The binding site on this ABM domain-containing protein poses a mixed chemical problem. Its helices and strands present aromatic and aliphatic side chains alongside charged ones, so a binder must cover nonpolar surface without leaving buried polar groups unpaired. The binder here is a 118-residue nanobody. All structures and outcomes below are computed, by modelling each complex and assessing its interface, and none is measured.

Target sequence: MTAADQDAEPVVLYAEFTARADSVAVVEGLITDYAQTVRAEPGNVTFDVYRREESPAEFVVFEIYRDRAAFEAHLGAEPGRAFNEVLVQHIEGAGSDLHFLTPVTR

Starting nanobody: EVQLVESGGGLVQPGGSLTLSCAASGFISAIYMMAWYRQAPGKKRELVAGIDTDGDIEYMDSVKGRFTISRDNAKNSVYLQMNSLRAEDTAVYYCAAIFRHLGLATYWGQGTLVTVSS

Modelled complex:
């Protein structure tokens, strides 16, 4: 698979971060509203938000974008910049850990 | 996809030097910052040095004057020149690519071991 072929492939990832113990509900509210905005992006296929059952402050976000250009457009969008600035006030650390995925099933 | 390939780790005597390299590939145009972190056994992973797309550089205090981060945009690579190495610099060094996504989202390299021992 060439570099150009990889640019046309869906971008599949998950991100994980931990809300501060006193901010779980705040973070849920923030990301619930943000998810509506992300799902309205032309290039977003999936933006699903979860909390771990055994560690309820730990969030997992599963995302699919149609292609590389769609993910780059998402990263450049103003609503994401505004969301990121608020989110970091309510989570541990500076942000999320990012994991890119290769689909096994289609 | 982003891939980070680290190299340059090894065993060195106190006072010695090493150069770490990290080559990034994949969709790297979206990376906001490249950085080196390190983690010694039993310790938290800590920022050593970072360089953003504007060329702004930061270092942790204990490495200032001894370590230099640099970037080669043509090769999509970052380097960490480590001079005057000390035993406390012994750690696994991780290259990191940082995106503005859900905060500052970090993609980690596999790590390369640096051992400073007499």
């Amino acid at each position: 698979m060439t570099a150009a072929d990889q640019d046309a492939e869906p971008v599949v990832l998950y991100a994980e971060f931990t809300a501060r113990a006193d901010s779980v509900a705040v973070v849920e509210g923030l990301i619930t509203d943000y998810a509506q905005t992300v799902r309205a992006e032309p290039g977003n296929v999936t933006f699903d938000v979860y909390r771990r059952e055994e560690s309820p402050a730990e969030f997992v976000v599963f995302e699919i974008y149609r292609d590389r250009a769609a993910f780059e457009a998402h990263l450049g969008a103003e609503p994401g910049r505004a969301f990121n600035e608020v989110l970091v006030q309510h989570i541990e650390g500076a942000g999320s850990d990012l994991h890119f995925l290769t689909p096994v099933t289609r | 996809e982003v891939q980070l390939v680290e190299s340059g780790g090894g065993l060195v005597q106190p006072g010695g030097s090493l150069t770490l390299s990290c080559a990034a590939s994949g969709f790297i145009s979206a990376i906001y910052m490249m950085a080196w972190y390190r983690q010694a056994p039993g310790k938290k992973r800590e920022l050593v040095a970072g360089i953003d797309t504007d060329g702004d550089i930061e270092y942790m205090d204990s490495v200032k004057g001894r370590f230099t981060i640099s970037r080669d945009n043509a090769k999509n690579s970052v380097y960490l020149q480590m001079n005057s190495l000390r035993a406390e610099d012994t750690a696994v060094y991780y290259c990191a690519a940082i995106f503005r996504h859900l905060g500052l989202a970090t993609y980690w390299g596999q790590g390369t071991l640096v051992t400073v021992s007499s």

Numbering runs sequentially along each chain and follows no antibody scheme. Residues belong to the nanobody unless marked as the target's. Each variant is compared with the parent sequence, the best design up to that point.

## Variant 1

Problem: What follows from changing serine 29 to lysine in the CDR1 loop and threonine 106 to arginine in the CDR3 loop?

Solution: The predicted effect is positive, and both substitutions enter the parent sequence. Arg106 keeps threonine's backbone pairing with target Ser96 and Leu98, and adds a salt bridge to target Asp97 and a hydrogen bond to the backbone of target Gly95. Lys29 gives up serine's hydrogen bond to target Glu72, so arginine seems the likelier contributor.

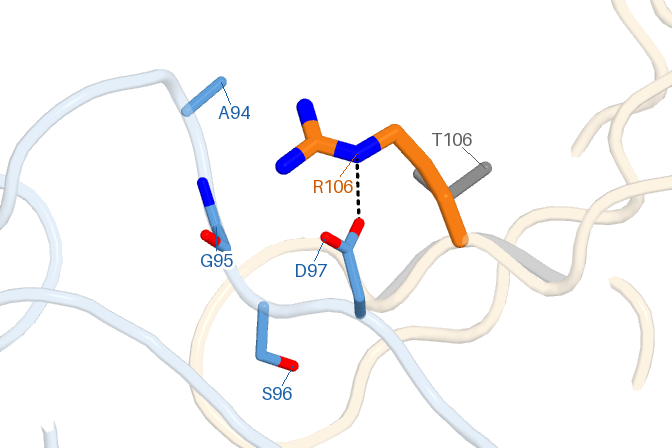
Threonine 106 to arginine near target Gly95, Ser96 and Asp97, with the old side chain gray, the new one orange and target residues blue. Each close-up shows one of several predicted models, with close polar atoms joined by dashes; a bond that most other predictions lack is treated as absent in the text.

## Variant 2

Problem: How does the design respond to glycine 26 to tyrosine and isoleucine 28 to tyrosine, both in CDR1?

Solution: It becomes a better predicted binder, and both tyrosines are carried forward. Tyr26 rests against target Arg68, which glycine only grazes. Where isoleucine has no steady partner, Tyr28 covers target Arg68, Phe71 and Glu72, taking over from the binder's Phe27. The backbones of Lys29 and Ala30 gain hydrogen bonds to target Glu72, suggesting that the broad rings settle the loop against this helix.

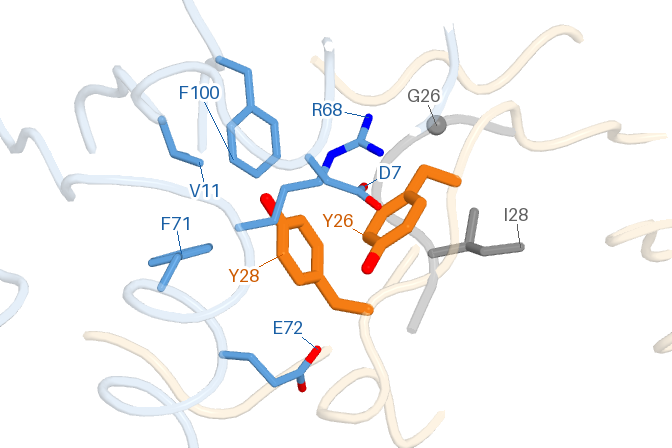
Glycine 26 to tyrosine and isoleucine 28 to tyrosine, with target Arg68, Phe71 and Glu72.

## Variant 3

Problem: What about alanine 30 to serine in CDR1 with arginine 106 to glutamine?

Solution: The predicted effect is negative. Ser30 adds a hydrogen bond to target Glu72, but neutral Gln106 loses the salt bridge to target Asp97, and Leu104 loses its backbone pairing with target Ser96. Those losses plausibly outweigh the new bond.

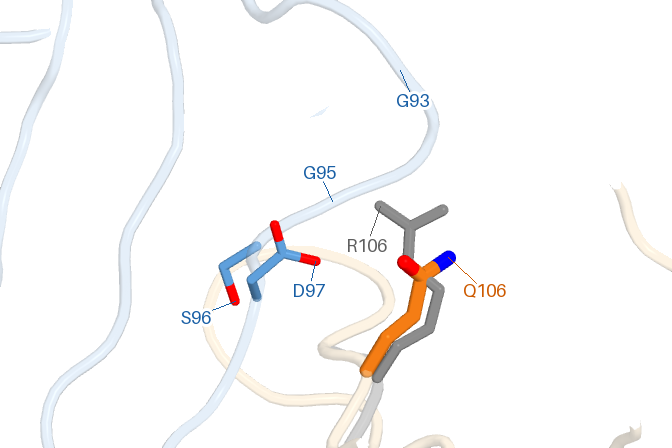
Arginine 106 to glutamine beside target Ser96 and Asp97.

## Variant 4

Problem: What comes of lysine 29 to tryptophan with tyrosine 107 to methionine in CDR3?

Solution: This is a far poorer predicted binder. Trp29 lies against target Glu72 and Leu75, and Met107 still meets target Phe100. However, the pose shifts and Tyr28 yields its place on the helix to Phe27, perhaps because the bulky indole rearranges CDR1.

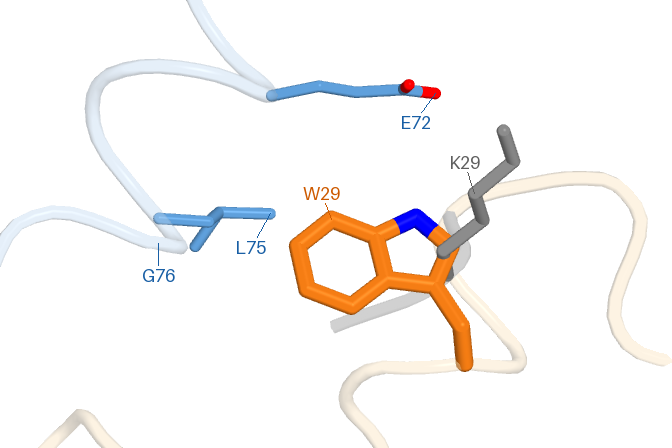
Lysine 29 to tryptophan near target Glu72 and Leu75.

## Variant 5

Problem: How do histidine 101 to isoleucine and leucine 102 to threonine fare in CDR3?

Solution: Their predicted effect is negative. His101 hydrogen-bonds to target Glu63 and His74, which isoleucine's side chain cannot do. Leu102 occupies a nonpolar pocket formed by target Phe17, Val61 and Phe83, probably a poor home for small, polar threonine. Both replacements end up elsewhere, Ile101 against target Arg81 and Thr102 against target Glu85.

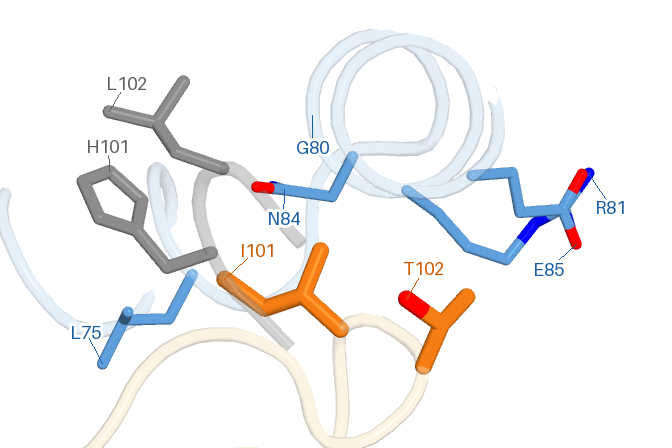
Histidine 101 to isoleucine and leucine 102 to threonine near target Arg81 and Glu85, with the old binder overlaid on the new pose.

## Variant 6

Problem: What happens with tyrosine 28 to arginine and leucine 102 to valine?

Solution: The predicted effect is strongly negative. Arg28 finds no lasting contact, possibly repelled by target Arg68, and CDR1 loses its backbone bonds to target Glu72. The shorter Val102 touches target Ala15 and Phe17 but no longer reaches target Val61 or Phe83.

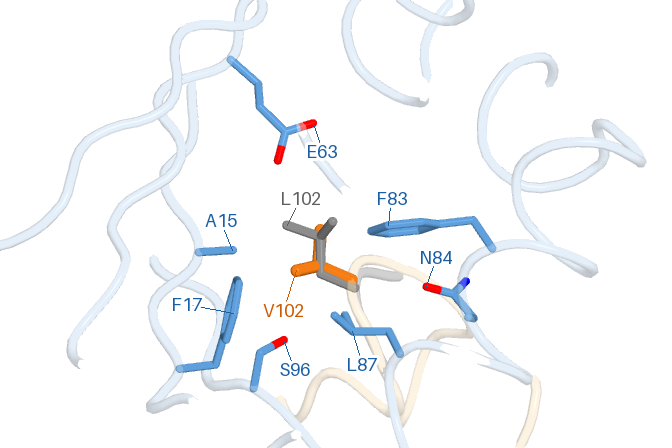
Leucine 102 to valine among target Ala15, Phe17 and Phe83.

## Variant 7

Problem: What do leucine 102 to isoleucine and leucine 104 to isoleucine do in CDR3?

Solution: Predicted binding is about the same, and the parent sequence stays. Ile102 remains in the pocket, trading target Phe83 for target Leu87 and Ser96, while Ile104 preserves the backbone pairing. Similar size and hydrophobicity probably explain the tolerance. Arg106 loses its salt bridge here, so that bond appears not to be indispensable.

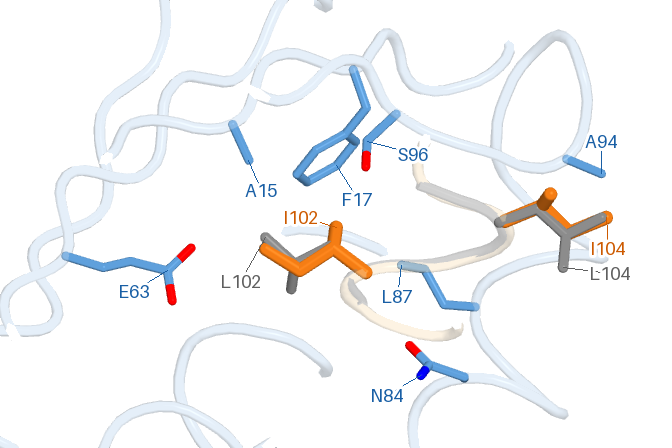
Leucine 102 to isoleucine and leucine 104 to isoleucine, with target Phe17, Leu87 and Ala94.

## Variant 8

Problem: What results from tyrosine 26 to glycine with leucine 102 to phenylalanine?

Solution: A poorer predicted binder results. Gly26 offers target Arg68 a backbone hydrogen bond in place of a ring. Phe102 touches more of the pocket, including target Ile31 and Phe47, yet His101 loses its bond to target His74. Wider contact does not guarantee a better design.

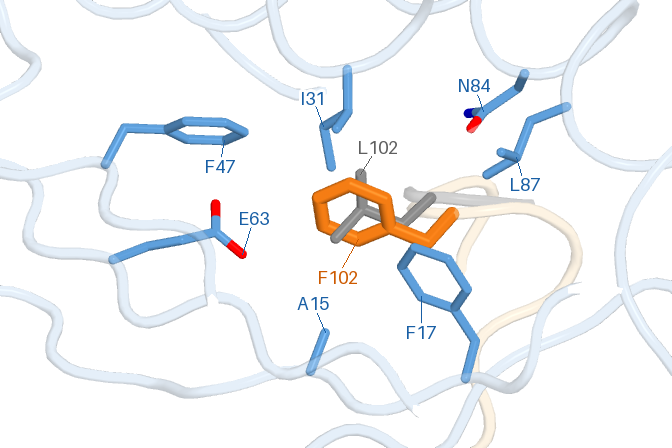
Leucine 102 to phenylalanine among target Phe17, Ile31 and Phe47.

## Variant 9

Problem: What if CDR1 takes tyrosine 28 to isoleucine and lysine 29 to serine?

Solution: Restoring these starting residues has a negative predicted effect. Ser29 regains its side-chain bond to target Glu72, but Ile28 lacks tyrosine's contacts with target Arg68 and Phe71, and Ala30 loses its backbone bond. Isoleucine seems too compact to span this patch.

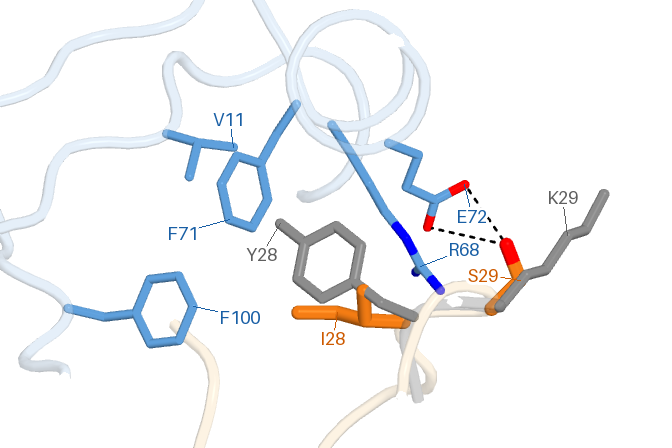
Tyrosine 28 to isoleucine and lysine 29 to serine, with target Arg68, Phe71 and Glu72.

## Variant 10

Problem: How does tyrosine 26 to valine fare alongside phenylalanine 99 to glutamine in CDR3?

Solution: The variant is a much poorer predicted binder. Val26 hardly reaches target Arg68. Phe99 spans target Leu75 and Leu98, whereas polar Gln99 meets only the latter, and CDR1's backbone bonds to target Glu72 disappear. Removing either ring could be responsible.

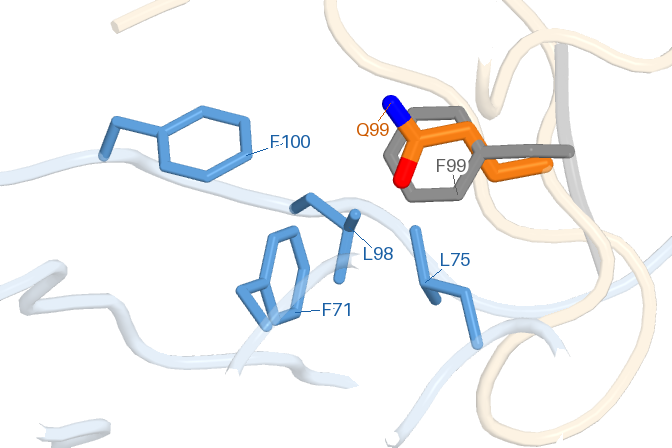
Phenylalanine 99 to glutamine near target Leu75 and Leu98.

## Variant 11

Problem: What is the effect of tyrosine 26 to methionine with leucine 102 to phenylalanine?

Solution: It is predicted to be negative. Met26 maintains contact with target Arg68, and Phe102 again spreads through the pocket while His101 loses its bond to target His74. The repetition suggests that the ring disturbs its neighbor, although both phenylalanine variants also lack Tyr26.

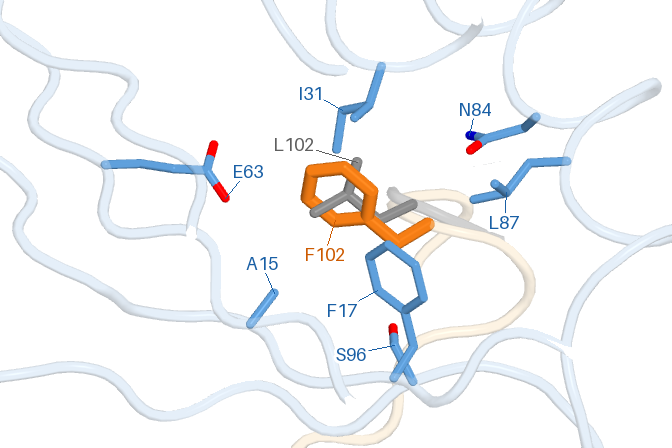
Leucine 102 to phenylalanine among target Ala15, Phe17 and Leu87.

## Variant 12

Problem: What follows from glycine 103 to isoleucine and tyrosine 107 to leucine, both in CDR3?

Solution: A large negative effect is predicted. Leu107 still touches target Phe100, but Ile103 loses glycine's backbone bond to target Asn84, and His101 no longer bonds to target Glu63 or His74. The loop may need a conformation that only glycine adopts easily.

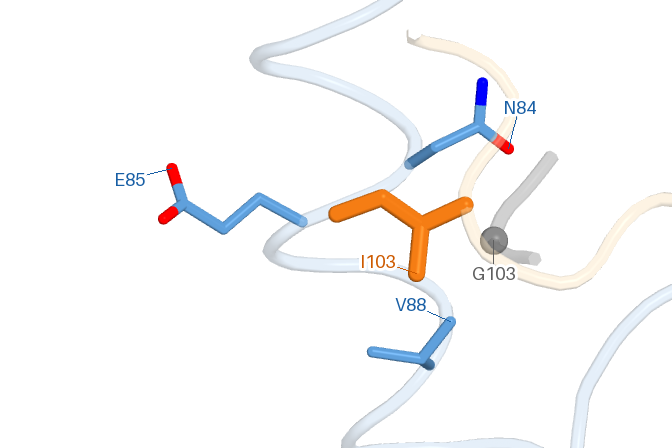
Glycine 103 to isoleucine near target Asn84 and Val88, with the old binder overlaid on the new pose.

## Variant 13

Problem: What about tyrosine 28 to glutamine with glycine 103 to tyrosine?

Solution: The pair makes a far poorer predicted binder, and the pose moves. Gln28 hydrogen-bonds to target Arg68 without replacing the ring's broad contact, and CDR1's backbone releases target Glu72. Tyr103 only brushes target Asn84 and Glu85 and lacks glycine's backbone bond, again suggesting little room for a large side chain.

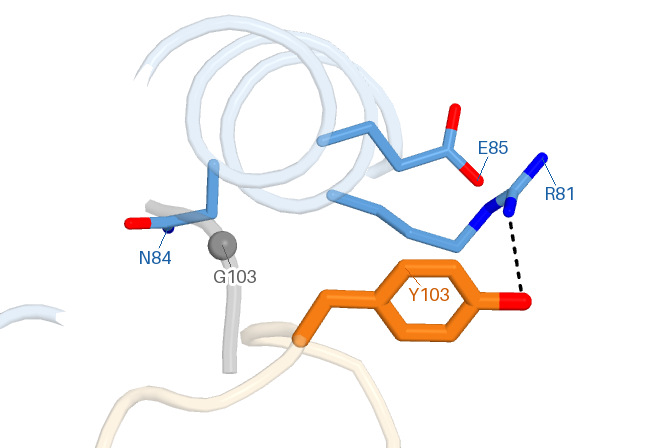
Glycine 103 to tyrosine near target Asn84 and Glu85, with the old binder overlaid on the new pose.

## Variant 14

Problem: How does CDR1 respond to tyrosine 28 to serine and alanine 30 to leucine?

Solution: The predicted effect is negative. Little Ser28 makes no stable contact. Leu30 leans on target Glu72 and Leu75, but the backbone bonds from positions 29 and 30 are gone. Added bulk at 30 apparently cannot make up for the missing ring.

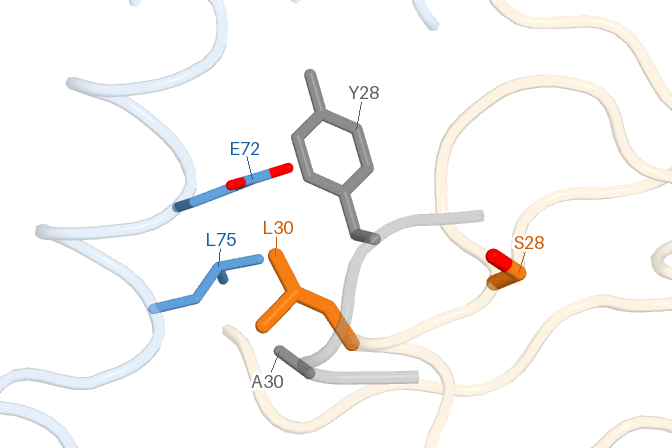
Tyrosine 28 to serine and alanine 30 to leucine near target Glu72 and Leu75, with the old binder overlaid on the new pose.

## Variant 15

Problem: What comes of tyrosine 26 to aspartate with alanine 105 to serine in CDR3?

Solution: This is a poorer predicted binder despite new polar bonds. Asp26 forms a salt bridge with target Arg68, and Ser105 bonds to target Ser96 while staying against target Leu98. Meanwhile Tyr28 leaves target Phe71 and Glu72, which may cost more than those bonds return.

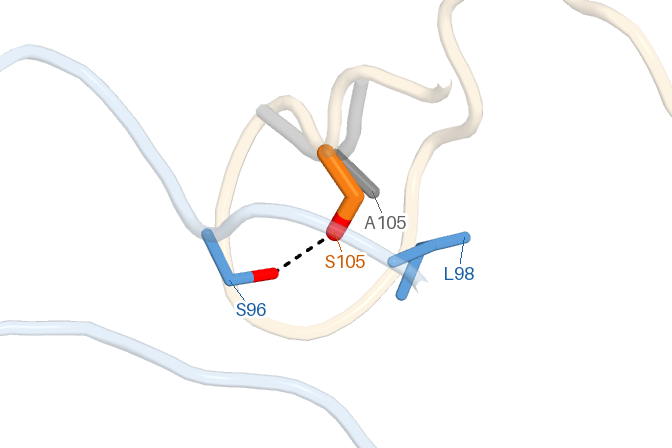
Alanine 105 to serine beside target Ser96 and Leu98.

## Variant 16

Problem: What happens with lysine 29 to serine and arginine 106 to threonine?

Solution: Undoing the first variant's substitutions has a strongly negative predicted effect. Ser29 adds a bond to target Glu72, and Thr106 keeps the backbone pairing but cannot form a salt bridge with target Asp97. Ala30, Phe99 and His101 also lose contacts, so the damage probably extends beyond the missing charge pair.

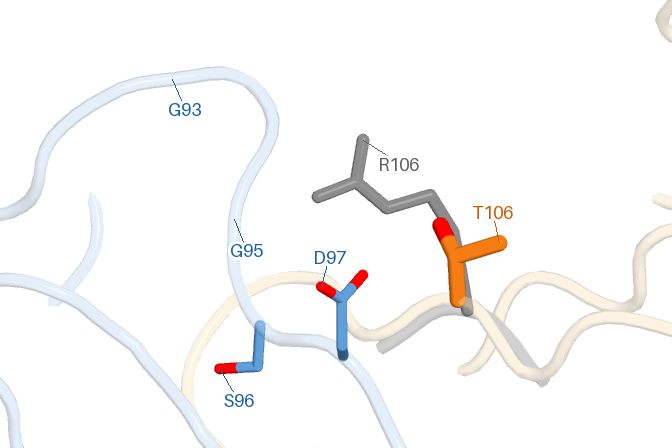
Arginine 106 to threonine beside target Ser96 and Asp97.

## Variant 17

Problem: What do lysine 29 to isoleucine and alanine 30 to phenylalanine do?

Solution: They give a far poorer predicted binder. In the parent sequence, both positions hold target Glu72 through their backbones. The variant cannot be placed reliably on the target, so contacts cannot explain the result.

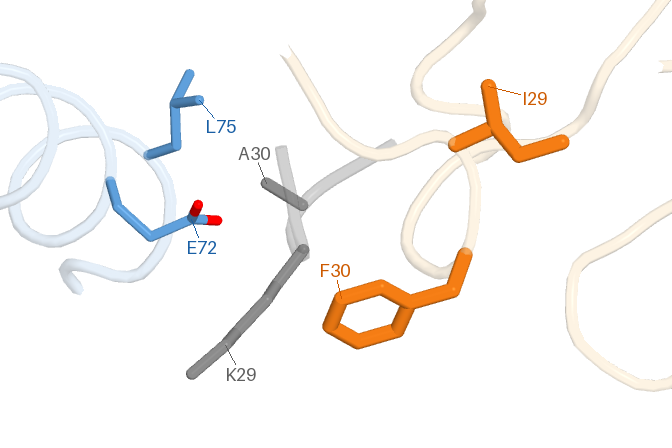
Lysine 29 to isoleucine and alanine 30 to phenylalanine near target Glu72 and Leu75, with the variant overlaid on the earlier design's pose.

## Variant 18

Problem: How do alanine 30 to tyrosine and leucine 104 to asparagine fare?

Solution: The predicted effect is roughly neutral, and neither substitution is kept. Tyr30 exchanges alanine's backbone bond for contact across target Glu72, Leu75 and Gly76. Asn104 gives up backbone pairing with target Ala94 and Ser96, but bonds to target Asn84 and touches target Val88. Gains and losses appear to cancel.

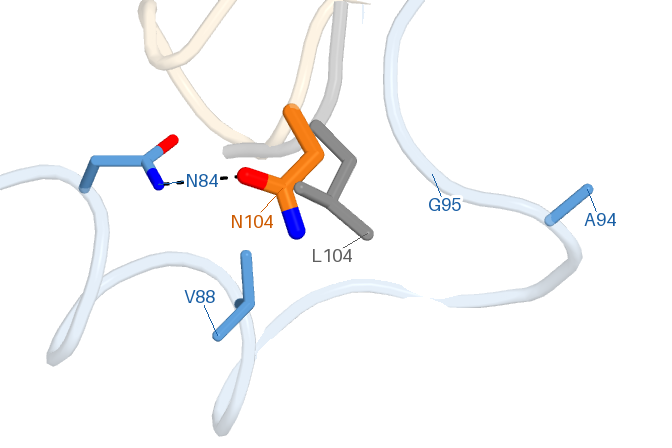
Leucine 104 to asparagine near target Asn84, Val88 and Ala94.

## What this target wants

The best design overall is variant 2, carrying Tyr26, Tyr28, Lys29 and Arg106. It is a far better predicted binder than the starting nanobody, with moderate confidence in its modelled interface.

Final nanobody: EVQLVESGGGLVQPGGSLTLSCAASYFYKAIYMMAWYRQAPGKKRELVAGIDTDGDIEYMDSVKGRFTISRDNAKNSVYLQMNSLRAEDTAVYYCAAIFRHLGLARYWGQGTLVTVSS

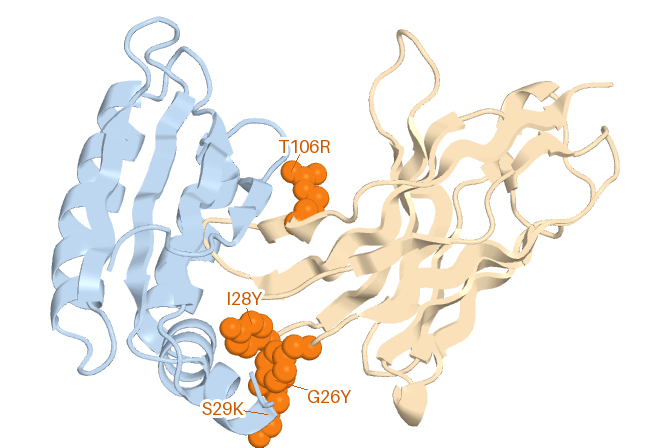
The whole final complex, with the target pale blue, the binder pale orange and side chains that differ from the start as orange spheres.

Because substitutions come in pairs, preferences at single positions are inferences. In CDR1, the predictions favor tyrosines at 26 and 28 against the helix bearing target Arg68, Phe71 and Glu72, along with lysine at 29. Position 30 accepts alanine or, in one pairing, tyrosine.

In CDR3, they favor aromatic Phe99 across the target's leucines, His101 bonded to target Glu63 and His74, a leucine-sized aliphatic residue in the pocket at 102, and glycine at 103. Positions 104 and 106 pair with the target's backbone. The first tolerates some variety, while the second does best with a positive charge near target Asp97.

The predictions disfavor removing the CDR1 tyrosines, putting bulky hydrophobic residues at 29 or 103, shrinking or enlarging residue 102, and trading broad aromatic contact for an isolated polar bond.